Our target is an IS3 family transposase from Enterobacterales.

Here is its sequence: MSGKRYSEEFKEDAVRQVIADKLSVPATAAKLGITTHSLYSWIKKAGKGSSSSKPDAEISQLKKALERITDERDALKKAEAYFIARSE

And here is our starting antibody Fv, with each chain numbered sequentially: VH: QVQLQQSGPRLVRPSQTLSLTCAISGDSITSTSSTWSWIRQSPSRGLEWLGRTYYYERFHNDYAVSVKSRITVNPDTSRNQFTLQLNSVTPEDTALYYCAREFLLEYSEVFDYWGQGTLVTVSS VL: QSALTQPASVSGSPGQSITISCTGTSSNIGLDDFVSWYQQHPDKAPKVLLYDVNKRPSGVSSRFSGSKSGNTASLTISGLQAEDQADYHCSSLDSNGFDVFGGGTKLTVL

Backbone model:
């Protein structure tokens, strides 16, 4: 019997729950309704030389976006204070 | 700090049940990040993983093939502990028994905290 | 019989380098990079020395290094010290995702 086919996104999410979210491998397998054998295989593939660039790149992009939004917020607060001080 | 404290009898007669307890402090038996295992050590076999219990919505168990017909690992949430039962023991079950926590370091789950060990002798 | 084969004993003099081998099969060590090493001093529980083949937990000396090739993993201890005298155990995961261990190696310093 062939095993179930899972999308790459599903596998990446399963691995992320273990690696990033610190849910144990057995617990993650139970949560997702998959075998521990499958999950260890996917973690092995991710660790053996599969680039995790997609999740890392997404995190990096989110961090950069957060920095930019924070800088913009801070810049707007400074501008607001300046205009308030000078308008009256 | 996680600490594992073992207790239980050190002498068991052949055909009886070996029963050991591991009390956990500094972590919870229901932590979804931790898996709780029993491991034994003998000169002839070295370290040998026996089984584990872990929690997601309910407790689950995995047992090594070599002992699967004889082993039960029982979690106890009220006492924050887990117990090994190994039925129908023979002198070949004489070993130093450890409980241990299994926890993820990067890509490997490792046994990062161990109990003090209990030498169990199976002899008449 | 242990699932992974280690030499029963190894010896070396202070300051030397030694290597402990751990040989399995394509179903465990050869399958992936989930190799760990544990150090065990007399009357003590094992302690994690290396994980993921060659990673050191915080507090473990850089004198300890690991490698893997095919079905064999290796632990190398450089600058051997008296305190390194202990038993060393390798571990991996089998194809079922269950932990398997070597038989252990007793390291004698001088």
């Amino acid at each position: 019997m062939s095993g179930k086919r899972y999308s790459e996104e599903f596998k990446e999410d399963a691995v992320r729950q273990v690696i990033a979210d610190k849910l144990s491998v057995p617990a993650t397998a139970a949560k997702l309704g998959i075998t521990t054998h499958s999950l260890y295989s996917w973690i092995k593939k991710a660790g053996k030389g599969s680039s995790s660039s997609k999740p890392d790149a997404e995190i990096s992009q989110l961090k950069k976006a957060l920095e930019r939004i924070t800088d913009e917020r801070d810049a707007l607060k400074k501008a607001e204070a300046y205009f308030i001080a000078r308008s009256e | 700090q996680v600490q594992l404290q073992q207790s239980g009898p050190r002498l068991v007669r052949p055909s009886q049940t070996l029963s050991l307890t591991c009390a956990i402090s500094g972590d919870s038996i229901t932590s979804t990040s931790s898996t709780w295992s029993w491991i034994r050590q003998s000169p002839s076999r070295g370290l040998e993983w026996l089984g584990r219990t872990y929690y997601y919505e309910r407790f689950h168990n995995d047992y090594a093939v070599s002992v699967k017909s004889r082993i039960t690992v029982n979690p106890d949430t009220s006492r924050n502990q887990f117990t090994l039962q190994l039925n129908s023991v023979t002198p070949e079950d004489t070993a130093l028994y450890y409980c241990a926590r299994e926890f993820l370091l990067e890509y490997s789950e490792v046994f990062d905290y161990w109990g003090q060990g209990t030498l169990v002798t199976v002899s008449s | 019989q242990s699932a992974l084969t280690q030499p029963a004993s190894v010896s070396g003099s202070p300051g030397q380098s030694i290597t402990i081998s751990c040989t399995g099969t394509s179903s465990n060590i050869g399958l992936d990079d989930f190799v760990s090493w544990y150090q065990q001093h007399p009357d003590k529980a094992p302690k994690v020395l290396l994980y993921d083949v060659n990673k050191r937990p915080s507090g473990v000396s850089s004198r300890f290094s690991g490698s893997k090739s095919g079905n064999t993993a290796s632990l190398t201890i450089s600058g051997l010290q008296a305190e390194d005298q202990a038993d060393y155990h390798c571990s991996s995961l089998d194809s079922n995702g269950f932990d398997v261990f070597g038989g252990g190696t007793k390291l004698t310093v001088l």

All the structures and binding effects that follow are computed predictions, not experimental findings.

## Variant 1: heavy 33 and 106, light 34

We begin with heavy S33T, heavy E106R and light F34L. Together, these mutations compromise predicted affinity compared with the starting design, our baseline. In that design, heavy S33 hydrogen-bonds to the backbone of target K22, heavy E106 grazes target I19, and light F34 rests against target Y40 and K44. The variant cannot be placed reliably, and we cannot tell whether the branched threonine, the reversed charge or the lost ring is responsible. We keep the baseline.

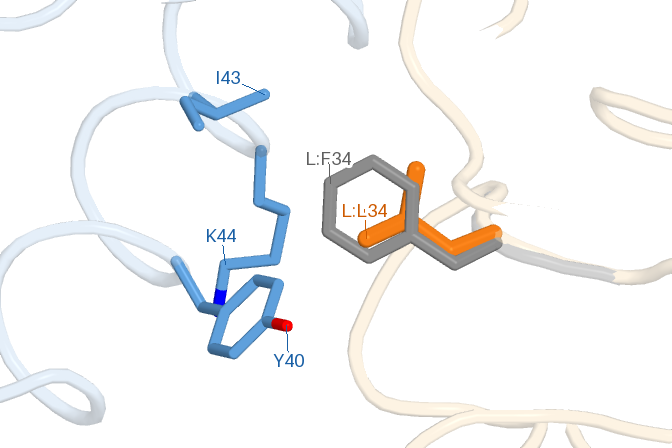
Light F34L is overlaid on the baseline pose near target Y40, I43 and K44, with the old side chain gray, the new one orange and target residues blue. The close-ups each come from a single predicted structure, whose polar contacts are dashed; the text goes by what most predictions agree on, which may be fewer bonds.

## Variant 2: heavy 32

Heavy T32D weakens predicted binding. The threonine lies against target L23, while its backbone hydrogen-bonds to that of target S24. We have no dependable structure for the aspartate, but a charge is plausibly a poor neighbor for leucine. Threonine stays.

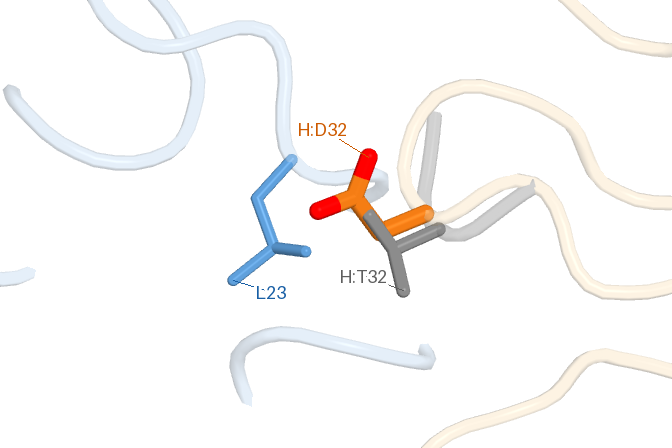
Heavy T32D is overlaid on the baseline pose beside target L23.

## Variant 3: heavy 109

With heavy E109V, the binder is expected to hold the target about as firmly. Glutamate touches target V25 and hydrogen-bonds to its backbone and to target Y40. Valine only brushes that tyrosine, but a salt bridge appears between light D33 and target K48, perhaps offsetting the loss. The baseline stands.

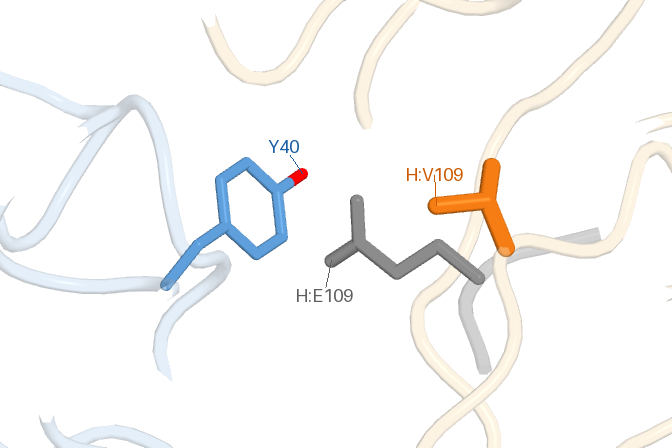
Heavy E109V appears beside target Y40, with the old binder overlaid on the new pose.

## Variant 4: heavy 35

Modelled binding by the heavy T35Q variant trails that of the baseline. Threonine just reaches target S24 and P26, and the glutamine's contacts are uncertain. There may be too little room for a longer side chain, and we leave the mutation behind.

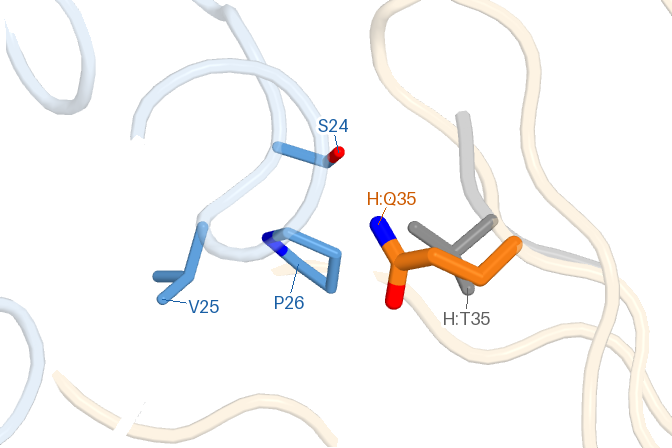
Heavy T35Q is shown with target S24, V25 and P26.

## Variant 5: heavy 56

Next comes heavy Y56R, and the prediction is impaired binding. Tyrosine leans on target A27 and K31. The arginine variant has no reliable pose, though a long, positive side chain could sit badly beside that lysine. We do not keep it.

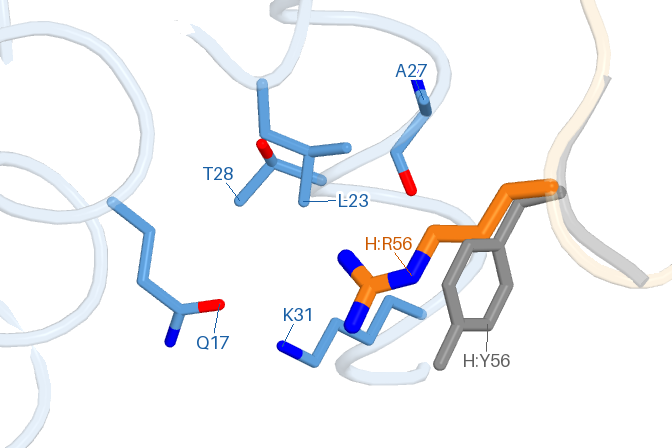
Heavy Y56R is overlaid on the baseline pose near target A27, T28 and K31.

## Variant 6: heavy 109

The computed effect of heavy E109L on binding is neutral. Leucine gives up glutamate's hydrogen bonds but nestles against the same target residues, V25 and Y40, while heavy S33 gains packing with target K22. Taken with the valine result, this suggests that those hydrogen bonds are replaceable. The baseline keeps its glutamate.

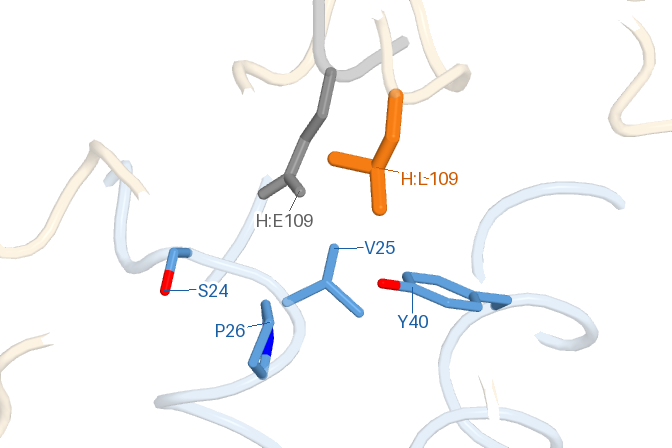
Heavy E109L is shown with target S24, V25, P26 and Y40.

## Variant 7: heavy 32, 52 and 106

The heavy T32S, R52D and E106D mutations together compromise predicted affinity. In the baseline, these positions meet target L23 and S24, target P26 and, faintly, target I19, respectively. Each side chain gets shorter and one reverses its charge, so packing may suffer, but without a trustworthy pose we cannot assign blame. None is kept.

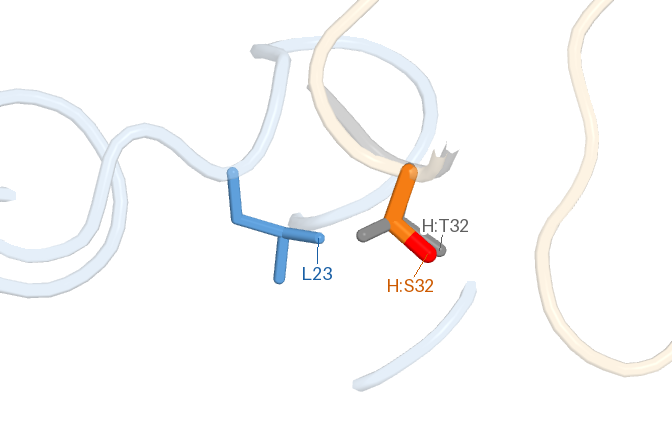
Heavy T32S is overlaid on the baseline pose beside target L23.

## Variant 8: heavy 52 and 60, light 97

Combining heavy R52L, heavy H60M and light G97I weakens predicted binding. Beforehand, heavy R52 sits against target P26, heavy H60 meets target A30, and light G97 skims target Y40. The new contacts are unresolved, so we cannot say why this more hydrophobic set fares worse. Our baseline is unchanged.

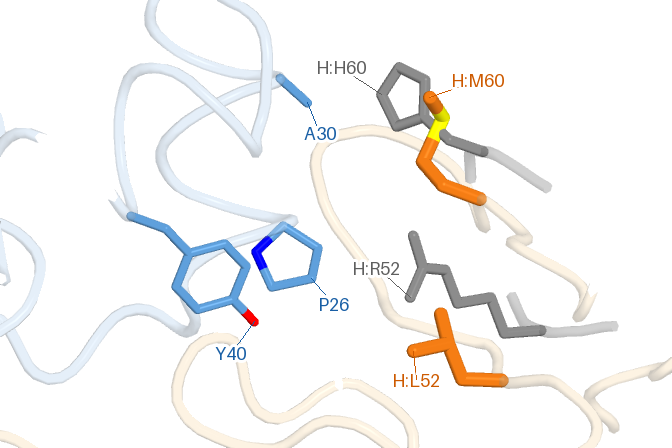
Heavy R52L and H60M are shown with target P26, A30 and Y40.

## Variant 9: light 32

With light D32F, the binder is predicted to hold the target far more firmly. Aspartate has no steady target contact, whereas phenylalanine settles against target H37, Y40 and S41. The pose shifts, light D33 gains a salt bridge to target K48, and heavy S33 loses its hydrogen bond to target K22. Covering a ring-rich helix face with another ring likely outweighs that loss. This becomes our baseline.

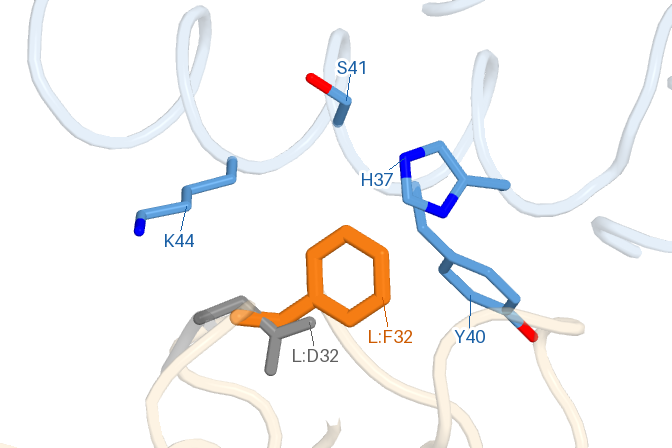
Light D32F appears with target H37, Y40, S41 and K44, with the old binder overlaid on the new pose.

## Variant 10: light 34

Predicted binding by the light F34Y variant falls behind the new baseline. Phenylalanine now contacts target Y40, I43 and K44, and tyrosine retains only Y40. Accommodating the added hydroxyl seems to cost packing in this setting, so we stay with phenylalanine.

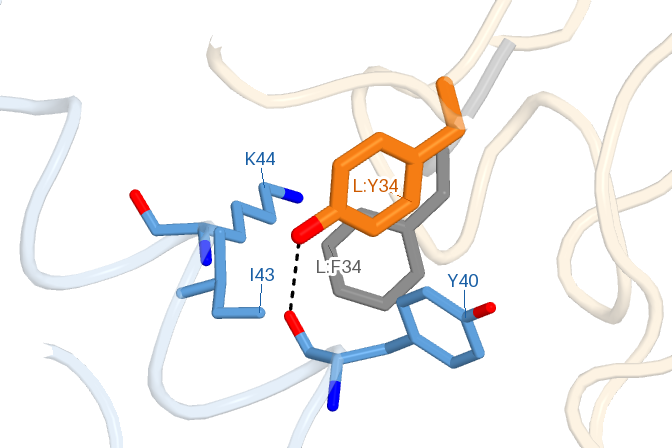
Light F34Y is shown with target Y40, I43 and K44.

## Variant 11: heavy 56

Now the mutation is heavy Y56A, and the prediction is enhanced binding. Alanine keeps tyrosine's contact with target A27 and gives up target K31. As the pose shifts, heavy S33 regains its hydrogen bond to the target K22 backbone and heavy T35 bonds to target S24, although heavy T32 stops packing against target L23. A small residue may let the neighboring loop settle in a way that neither tyrosine nor arginine allows. We carry this forward alongside light D32F.

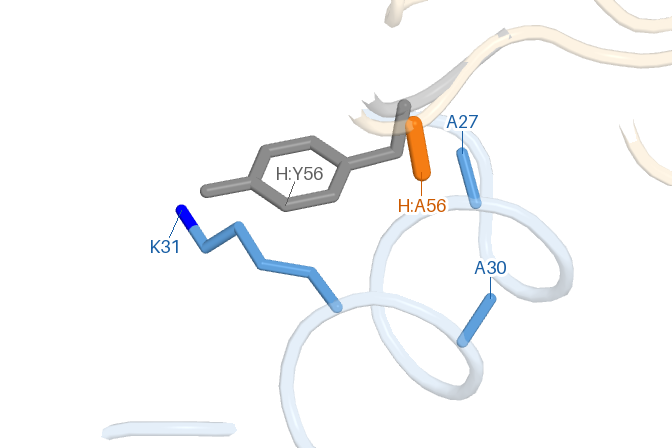
Heavy Y56A appears with target A27, A30 and K31, with the old binder overlaid on the new pose.

## Variant 12: light 97

The computed effect of light G97L on binding is strongly negative. Glycine makes only glancing contact with target T36 and Y40, and the leucine variant cannot be positioned with confidence. The loop may need glycine's small size or its backbone freedom, which would also fit the earlier combination containing isoleucine here. Glycine stays.

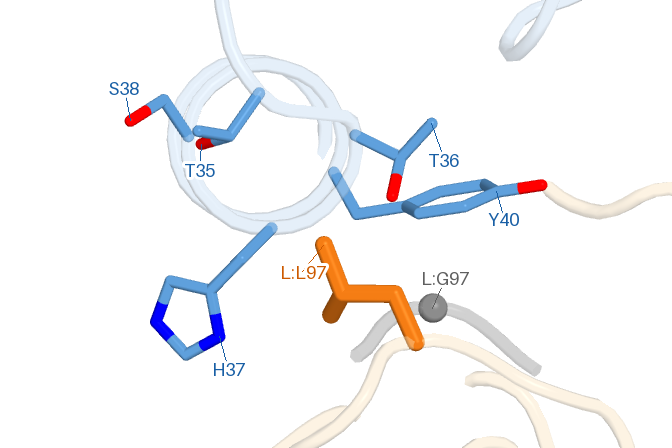
Light G97L is overlaid on the baseline pose near target T36, H37 and Y40.

## Variant 13: heavy 33, 35 and 106

The heavy S33M, T35G and E106Y mutations severely compromise predicted affinity. In the baseline, heavy S33 and T35 hydrogen-bond to target K22 and S24, and heavy E106 grazes target I19. Glycine removes a bonding hydroxyl while the other changes add bulk. Either could matter, but no reliable pose settles the question, and we discard the set.

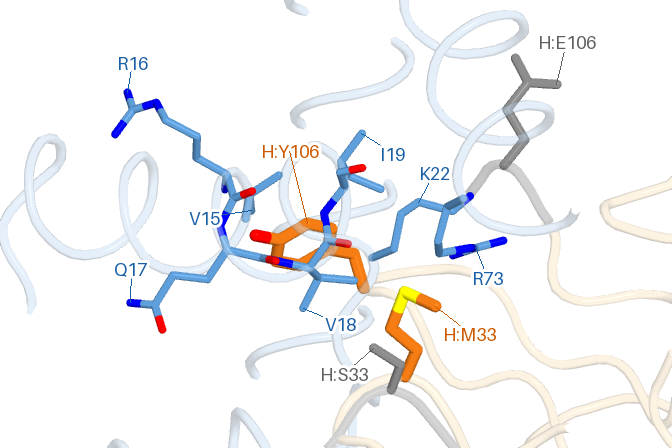
Heavy E106Y and S33M are overlaid on the baseline pose near target V18, I19 and K22.

## Variant 14: light 34

Light F34Y, now on the baseline carrying heavy A56, weakens predicted binding. Tyrosine hydrogen-bonds to the backbones of target Y40 and K44 and still lies against Y40, but loses phenylalanine's packing with target I43 and K44. Apparently the new bonds do not repay that loss here. The baseline holds.

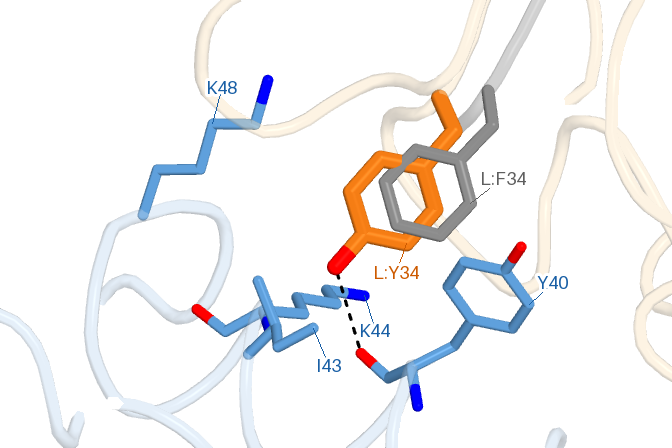
Light F34Y is shown with target Y40, I43, K44 and K48.

## Variant 15: light 32

With light F32D, the binder is expected to hold the target far less firmly. This reversion removes the ring covering target H37, Y40 and S41, and leaves no dependable pose. This baseline seems to rely heavily on that packing, so we retain phenylalanine.

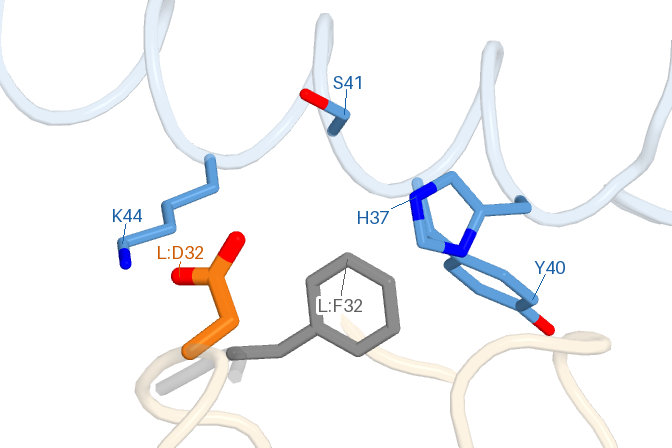
Light F32D is overlaid on the baseline pose near target H37, Y40, S41 and K44.

## Variant 16: light 96

Modelled binding by the light N96T variant trails that of the baseline. Asparagine and threonine both hydrogen-bond to target T36 through their own backbone, so the contacts do not explain the difference. We keep asparagine.

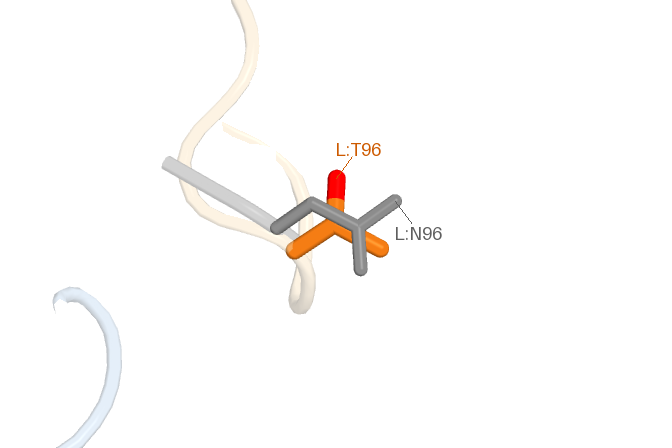
Light N96T is shown with no target residue close enough to be drawn.

## Variant 17: heavy 33 and 54, light 34

Here we have heavy S33Q, heavy Y54L and light F34Y, and the prediction is greatly impaired binding. Heavy Q33 keeps the bond to the target K22 backbone and adds packing there, while heavy L54 still meets target P26 and A27. Light Y34 again trades packing with target I43 and K44 for bonds to the target backbone. Elsewhere, heavy T35 loses its bond to target S24, and heavy Y107 loses contact with target G47. These losses may add up, but we cannot single out a mutation. We keep none.

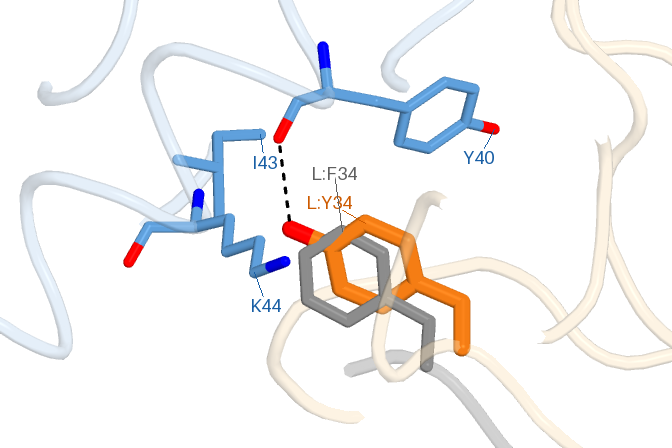
Light F34Y is shown beside target Y40, I43 and K44.

## Variant 18: heavy 102, light 32 and 34

The computed effect of heavy E102L, light F32D and light F34Y together on binding is positive. Heavy L102 lightly touches target Y40, where glutamate had no steady contact. Light D32 gives up the ring's packing and only brushes target S41 and K44. Light Y34 loses target I43 but bonds to the target Y40 backbone while lying against both Y40 and K44.

Notice the rearrangement around target K44. It loses a bond to the light L31 backbone, but gains packing and a backbone bond from light D33, plus a salt bridge with light D52. Both light mutations lower predicted binding on their own, so context matters. Perhaps removing a charge near target Y40 permits this arrangement, but heavy E102L is never tested alone, and the credit belongs to the combination. It becomes our baseline.

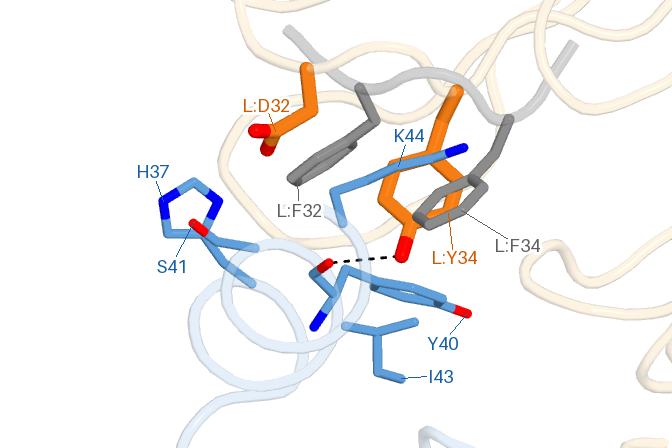
Light F34Y and F32D are shown with target H37, Y40, S41, I43 and K44.

## What the predictions favor

Variant 18 is our best design, with predicted binding far better than the start and a moderately confident interface. It carries heavy Y56A, heavy E102L and light F34Y, while light 32 is back to its original aspartate.

Here is its sequence: VH: QVQLQQSGPRLVRPSQTLSLTCAISGDSITSTSSTWSWIRQSPSRGLEWLGRTYYAERFHNDYAVSVKSRITVNPDTSRNQFTLQLNSVTPEDTALYYCARLFLLEYSEVFDYWGQGTLVTVSS VL: QSALTQPASVSGSPGQSITISCTGTSSNIGLDDYVSWYQQHPDKAPKVLLYDVNKRPSGVSSRFSGSKSGNTASLTISGLQAEDQADYHCSSLDSNGFDVFGGGTKLTVL

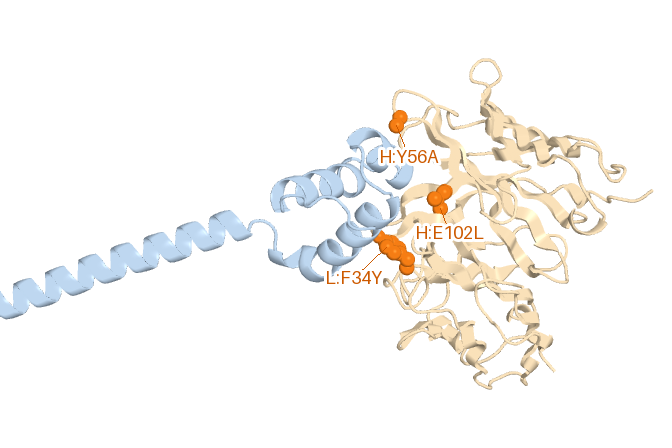
The whole final complex shows the target in pale blue and the binder in pale orange, with heavy Y56A, heavy E102L and light F34Y as orange spheres.

So what does this target want? Along its K22 to S24 loop, the predictions favor small hydroxyl-bearing residues, with heavy T32 bonding through its backbone and heavy S33 and T35 adding further hydrogen bonds. Heavy R52, Y54 and H60 cover target P26, A27 and A30, and heavy 56 does better as alanine than as tyrosine or arginine. Heavy L104 and Y107 supply hydrophobic contact around target I19, though neither is varied. Heavy 109 accepts glutamate, valine or leucine, at least in the starting design.

On the helix bearing target Y40, the predictions favor aromatic packing, with acidic partners for the nearby lysines. Phenylalanines at light 32 and 34 offer one solution. The preferred one combines light D32 and Y34 with heavy L102, while light D52 and D33 pair with target K44 and K48.

Finally, the predictions argue against aspartate at heavy 32, glutamine at heavy 35, threonine at light 96 and bulk at light 97. They also argue against making light F32D or F34Y alone, since these are favored only as part of the full combination.